Mutating a minibinder against a Chloroflexota GGDEF domain protein

The site on this GGDEF domain-containing protein from a Chloroflexota bacterium posed a mixed chemical problem. Its helices, strands and loops presented nonpolar side chains among acids and arginines, along with exposed backbone groups. A binder had to cover the greasy surface without stranding the polar groups beside it. Nothing was tested at the bench: all structures and effects on binding were model predictions.

Target sequence: MPTGINRALQVRAANRLRASLARDELSGLPLIGALTPDDQRELLEVGGGRLAAIAMRVSADSAGSGGEDVEGLAMREVTRMIDAHVRRTDLLGWLEATTLLLVAPGMEPLGGRSLAERLREVLTGCFVEVAGTQVQIHVSVGVAYRSAASPTGWTARGLLAEAEVNAA

Starting binder, 87 residues: ELDKISFPIKVREGGDEYTLNVIIKNNDGNITVKVYMYRADGDDRDDDDDDPRTRELDDEELEKYEDEIERKAERFLRALERRLRRR

Co-folded model of the target and the binder:
Amino acid sequence: MPTGINRALQVRAANRLRASLARDELSGLPLIGALTPDDQRELLEVGGGRLAAIAMRVSADSAGSGGEDVEGLAMREVTRMIDAHVRRTDLLGWLEATTLLLVAPGMEPLGGRSLAERLREVLTGCFVEVAGTQVQIHVSVGVAYRSAASPTGWTARGLLAEAEVNAA
Amino acid sequence: ELDKISFPIKVREGGDEYTLNVIIKNNDGNITVKVYMYRADGDDRDDDDDDPRTRELDDEELEKYEDEIERKAERFLRALERRLRRR
Repeated sequence: MPTGINRALQVRAANRLRASLARDELSGLPLIGALTPDDQRELLEVGGGRLAAIAMRVSADSAGSGGEDVEGLAMREVTRMIDAHVRRTDLLGWLEATTLLLVAPGMEPLGGRSLAERLREVLTGCFVEVAGTQVQIHVSVGVAYRSAASPTGWTARGLLAEAEVNAA
Repeated sequence: ELDKISFPIKVREGGDEYTLNVIIKNNDGNITVKVYMYRADGDDRDDDDDDPRTRELDDEELEKYEDEIERKAERFLRALERRLRRR
């Protein structure tokens, strides 16, 4: 089966979900805690019965300078940094206020570890400058996997919980 | 903490804006620099060859941005140093 057809189906699914889910106003990223069981099944199916998930618990620390507005703008820049490493086949979004989840249909465990390590590399010890203020970024990154052989399906919350156990 | 800092910087090339994700590590005095580059949204063409949108710069490309990277690194290191003194 041609790889381009599988990628096209993955892109179509990701685009449909990005269009249908509510979005965080500041970052523009979807709120993926609202994925339905049908959506979850579709993502596994277009991934050939496999998917990887990367959970990123992220916060911004202005050290009291500039307050919430500065930290929010820094978080927006951080989401742009993360999104640049995300394939068009993948779905990146917010599960809760400081927790991002990246769902990657068809990604093998070695690929998932490699991407998680690249994201740790980019985000650990990260500073962002906003309106003259240097904002420090704190991150914890974990990875989880699902396959069609799993006795249970998957949920975004279940993937987050598993990824947090696997976080270094 | 293992003597690591990262940060984005904005650069312009050929009328387009790019972001460099700069990563600097100090492994027992051995300084390494890695940079991922991606362009800002503004290209209307959907190109499958840009998936993901980042690429890692080689040594020649790094030389081009070396002065700007050094200036930003110095500012962020001073900010980190100030935070450590307050603790």

Each variant was built on the running best and compared with it. All mutations were in the binder, and the contact partners named for binder residues belong to the target.

1. The first variant combined I5H, F7S, I23K and K34Y. On the binder's first strand, Ile5 and Phe7 had grazed Gly125 and Phe127, respectively. On the next two strands, Ile23 had packed against Glu121 and Val122, and Lys34 had formed a salt bridge with Glu121. The variant was predicted to bind far worse, and no reliable pose emerged. Losing three nonpolar side chains and an ion pair together may have been too much.

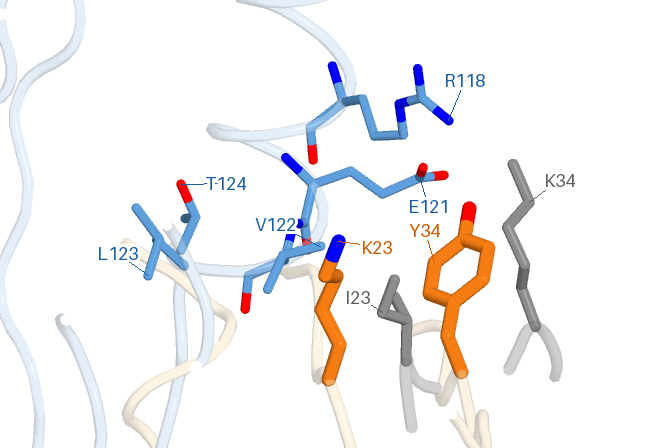
K34Y and I23K laid onto the earlier pose near target Arg118, Glu121 and Val122, with old side chains gray, new ones orange and target residues blue. The close-ups each come from a single predicted structure, whose polar contacts are dashed; the text goes by what most predictions agree on, which may be fewer bonds.

2. K4G, S6I, P52S and R75E came next. Lys4 had hydrogen-bonded to the backbone of Arg120, Glu121 and Thr124, and Ser6 to that of Val122, Gly125 and Phe127. Pro52 had rested on His85, and Arg75 had paired with Glu129. This set underperformed badly in silico. The pose shifted, with Gly4 and Ile6 both bonding to the Phe127 backbone and the binder's Lys10 losing Glu77. Removing the lysine anchor may have let the strand slip, while Glu75 could not replace a bridge to another acid.

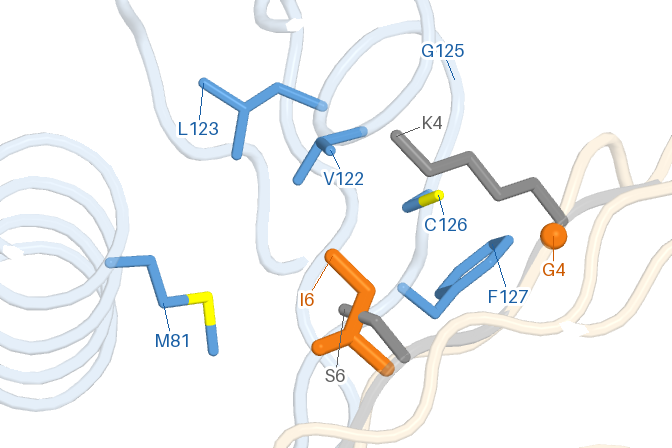
S6I and K4G near target Met81, Cys126 and Phe127, with the old binder laid onto the new pose.

3. S6P was paired with R83K. Ser6 had bonded to the target backbone, while Arg83, on the binder's helix, had bridged to Asp61, hydrogen-bonded to Gln134 and Gln136, and packed on Phe127. Predicted binding was worse. Pro6 kept the Phe127 bond but lost the other two, and Lys83 touched only Ala63. Proline has no backbone NH and lysine offers fewer bonding directions than arginine, so either could have contributed.

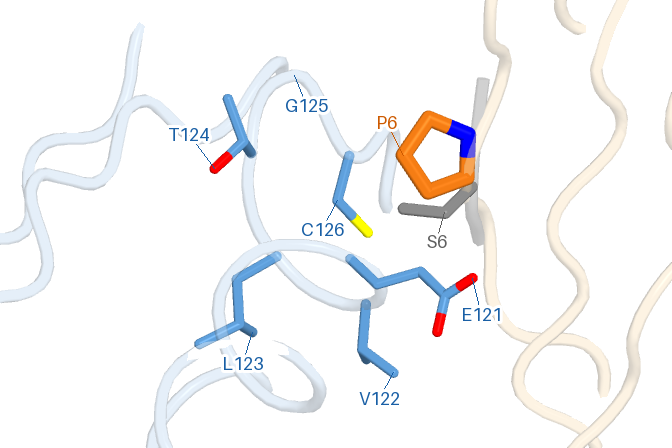
S6P beside target Val122, Gly125 and Cys126.

4. This variant carried S6P, N21I, Y38F and T54A. Besides the Ser6 backbone bonds, the original contacts were Asn21 on Met81, Tyr38 on Ala84, and Thr54 on Ala84 and His85. The combination was predicted to bind much worse and could not be placed with confidence. Proline in the contacting strand was one suspect, but the four effects could not be separated.

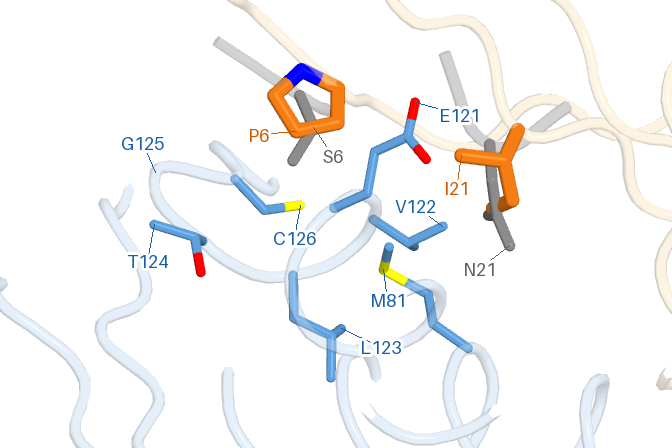
S6P and N21I near target Met81, Val122 and Gly125.

5. K4E and Y38F altered the lysine that bonded to the backbone of Arg120, Glu121 and Thr124 and the tyrosine that lay on Ala84. In silico, the pair underperformed by a wide margin. Phe38 still met Ala84, but Glu4 merely packed on Thr124. The charge reversal seemed the likelier cause, since a carboxylate cannot donate hydrogen bonds to backbone carbonyls as lysine can.

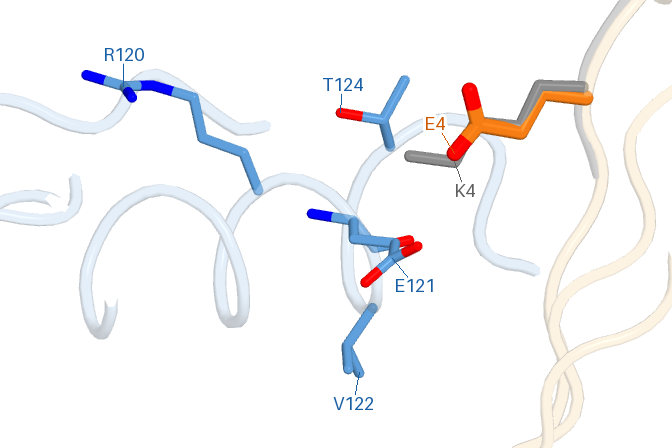
K4E beside target Arg120, Glu121 and Thr124.

6. L2M, N21I, K25Y and A79E were introduced together. Leu2 had made no lasting contact, Asn21 had touched Met81, Lys25 had paired with Glu121, and Ala79 had packed on Gln134. The variant was predicted to bind better and became the running best, with all four mutations carried forward. Ile21 spanned Met81 and Val122, Tyr25 both packed on and hydrogen-bonded to Glu121, and the binder's Tyr38 gained Met81. Met2 and Glu79 had no stable partners. Fuller nonpolar coverage plausibly helped, although N21I had not been enough to rescue variant 4.

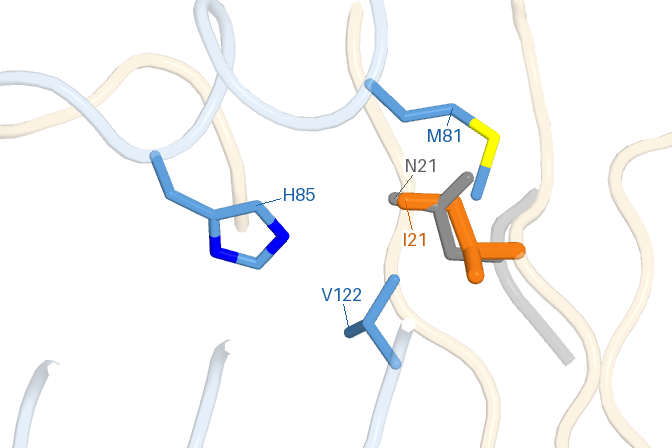
N21I near target Met81, His85 and Val122.

7. I21V shortened the side chain spanning Met81 and Val122, and R45Y replaced a loop residue that had a backbone hydrogen bond with Arg88. The model predicted far worse binding. Val21 reached only Met81, and Tyr45 held no persistent contact. Valine may have been too short to cover the patch, but the loop change could equally have mattered.

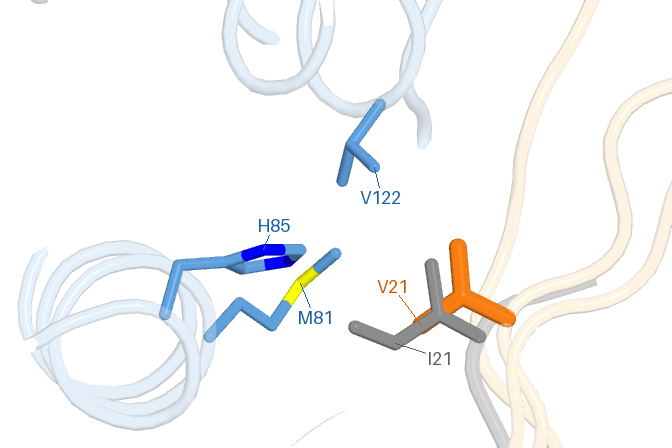
I21V near target Met81, His85 and Val122.

8. P8V and F76Y followed. Pro8, in the first strand, had packed on Met81 and Val128, and the helical Phe76 on Phe127, Glu129 and Gln134. This variant outperformed the running best in silico and replaced it, so both mutations were kept. Val8 preserved the packing and added a backbone hydrogen bond with Phe127, while Tyr76 retained Phe127 and Gln134. The binder's Phe7 settled onto Phe127, and its Ser6 gained Cys126 but gave up bonds to Val122 and Gly125. The backbone NH that valine supplied probably improved strand pairing, though neither mutation was tried alone.

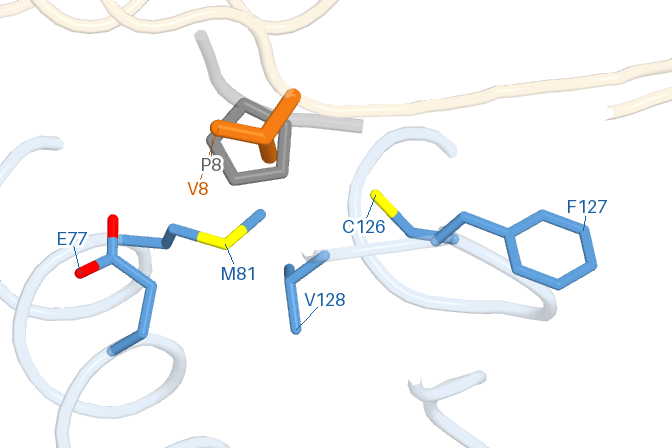
P8V near target Met81, Phe127 and Val128.

9. F7L and D51E changed Phe7, now lying on Phe127, and Asp51, a loop residue that had bridged to Arg7, packed on Arg87 and Arg88, and bonded to the Arg88 backbone. The result was predicted to bind worse. Both replacements only brushed their partners, and the binder's Glu79 and Leu80 also left Phe127. Ring shape and acid length apparently mattered, since keeping hydrophobicity and charge did not keep the contacts.

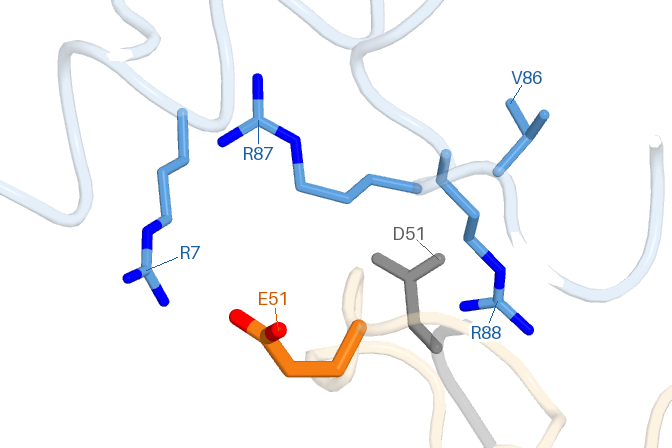
D51E near target Arg7, Arg87 and Arg88.

10. The mutations here were S6P, R45Y, T54A and R83W. Ser6 had contacted Cys126 and Phe127, and Thr54 had met Ala84 and His85. In the running best, Arg45 had bridged to Asp83 and engaged Arg88, despite lying near the like-charged Arg18, while Arg83 had bonded to Asp61 and Gln134. The variant underperformed in silico. Pro6 and Ala54 kept the old contacts, Tyr45 disengaged, and Trp83 packed broadly without polar bonds. The added packing probably did not repay two lost salt bridges.

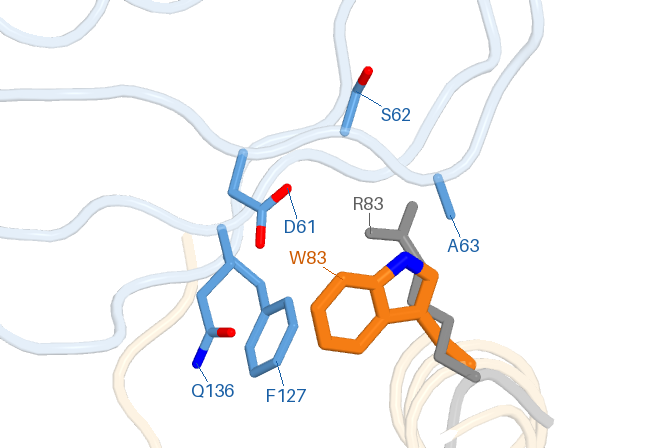
R83W near target Asp61, Ala63, Phe127 and Gln136, with the old binder laid onto the new pose.

11. S6Y and P52I enlarged Ser6, which had sat against Cys126 and paired with the Phe127 backbone, and replaced Pro52, which had rested on His85. Predicted binding fell sharply, and the model found no dependable pose. Tyrosine may have crowded the paired strands, or the loop may have needed proline's rigidity.

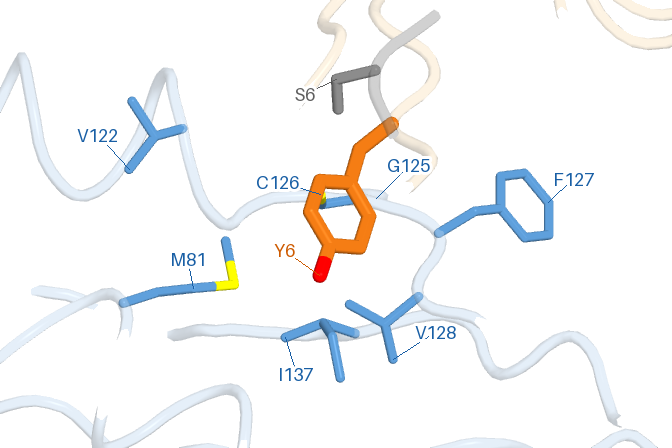
S6Y laid onto the earlier pose near target Val122, Cys126 and Phe127.

12. I23A was combined with T54I. Ile23 had covered Glu121 and Val122, and Thr54 had packed on Ala84 and His85 with a backbone bond to Ala84. The pair was predicted to bind worse. Ile54 reproduced the threonine's contacts, whereas Ala23 no longer reached the target. Lost packing at position 23 was the simplest explanation, though the binder's Asp51 also lost contacts with Arg87 and Arg88.

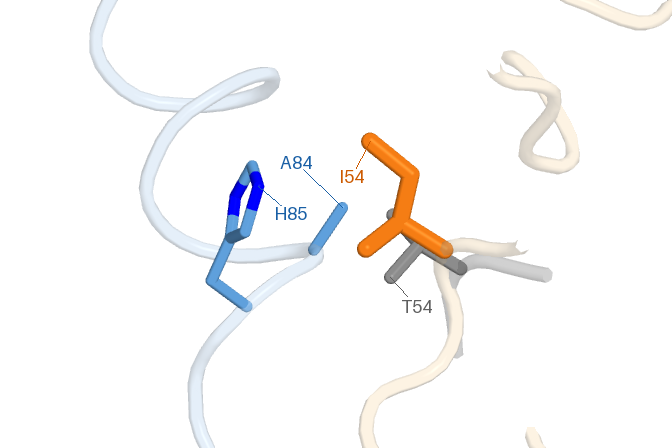
T54I beside target Ala84 and His85.

13. I23Q and R45Y changed the isoleucine over Glu121 and Val122 and the arginine that engaged Asp83 and Arg88. The variant fell far below the running best in silico, with no trustworthy pose. A polar amide may have suited Val122 poorly, and tyrosine could not form the Asp83 salt bridge.

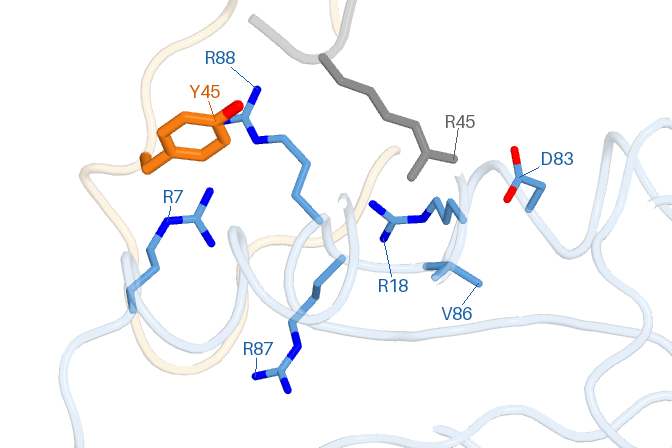
R45Y laid onto the earlier pose near target Arg18, Asp83 and Arg88.

14. V8Q, Y25F, E79I and R83K were made together. Val8 had packed on Met81 and Val128, and Tyr25 had hydrogen-bonded to Glu121. Glu79 had by now come to lie on Phe127 and Gln134, and Arg83 had linked Asp61, Ala63, Phe127 and Gln134. Binding was predicted to be worse. Gln8 kept the valine's contacts and added a bond to Glu77, but Phe25 lost its hydrogen bond, Ile79 touched only Gln134, and Lys83 kept only the Asp61 bridge. These losses, notably around Phe127, likely outweighed the gain.

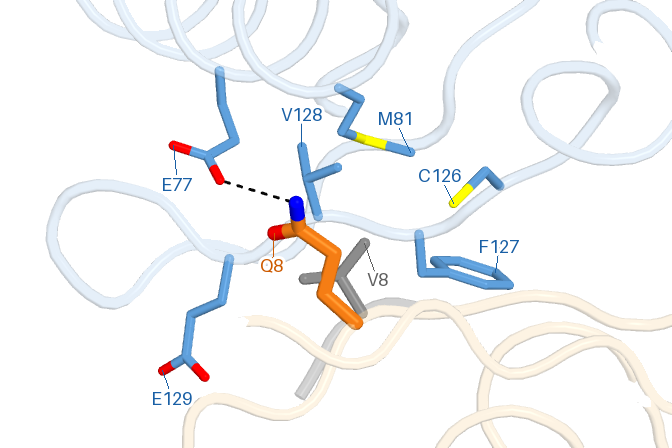
V8Q near target Glu77, Met81 and Val128.

15. D48L and R83N replaced the loop acid that had paired with Arg7 and Arg88 and the helix arginine centred on Asp61. This variant underperformed in silico. Leu48 only packed on Arg88, and Asn83 had no lasting partner. Neutralizing both positions removed salt bridges in two separate regions, a plausible cause of the decline.

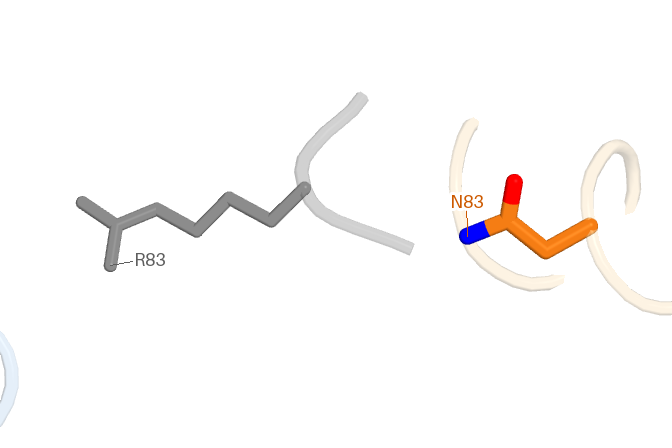
R83N, with the old binder laid onto the new pose and no target residue close enough to draw.

16. D48Y, D51M, P52L and T54I all lay in the binder's loop. Asp48 and Asp51 had engaged Arg7 and Arg88, Pro52 had touched His85, and Thr54 had met Ala84 and His85. The variant was predicted to bind worse. Tyr48, Met51 and Leu52 made no sustained contact, and Ile54 kept its packing but lost the backbone bond to Ala84. Hydrophobic bulk appeared to be a poor substitute for acids facing arginines.

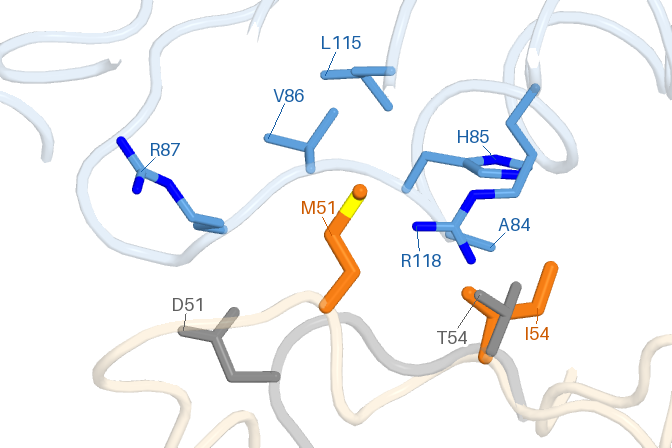
D51M and T54I near target Ala84, His85 and Arg87, with the old binder laid onto the new pose.

The overall best was variant 8, carrying L2M, P8V, N21I, K25Y, F76Y and A79E. It was predicted to bind better than the starting design, and its interface was modelled with confidence.

Final binder: EMDKISFVIKVREGGDEYTLIVIIYNNDGNITVKVYMYRADGDDRDDDDDDPRTRELDDEELEKYEDEIERKAERYLRELERRLRRR

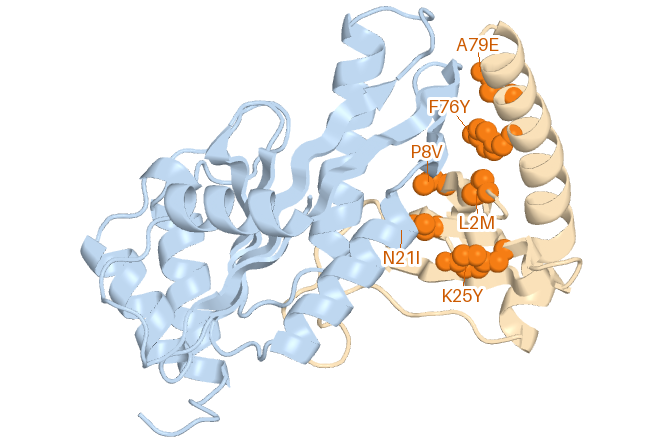
The final complex, with the target pale blue, the binder pale orange and side chains that differ from the start as orange spheres.

Because mutations always came in groups, the preferences for individual positions remained inferences. The predictions favored a binder strand paired with the target's Phe127 backbone, with lysine at position 4 to bond to nearby carbonyls, a small serine at 6, phenylalanine at 7 and valine at 8. They favored isoleucines at binder positions 21 and 23 over the target's Met81 and Val122 patch, with Tyr25 and Lys34 engaging the target's Glu121. On the binder's helix, Tyr76, Glu79 and Leu80 packed around the target's Phe127, while Arg83 joined that packing to a salt bridge with Asp61. In the binder's loop, the preferred arrangement set Asp48 and Asp51 against the target's Arg7 and Arg88, and Arg45 against its Asp83.

The predictions argued against proline or bulky residues at binder position 6, removing the positive charge at 4, shortening the side chains at 21 and 23 or making 23 polar, replacing the arginines at 45 and 83, and exchanging the loop aspartates for longer or hydrophobic side chains.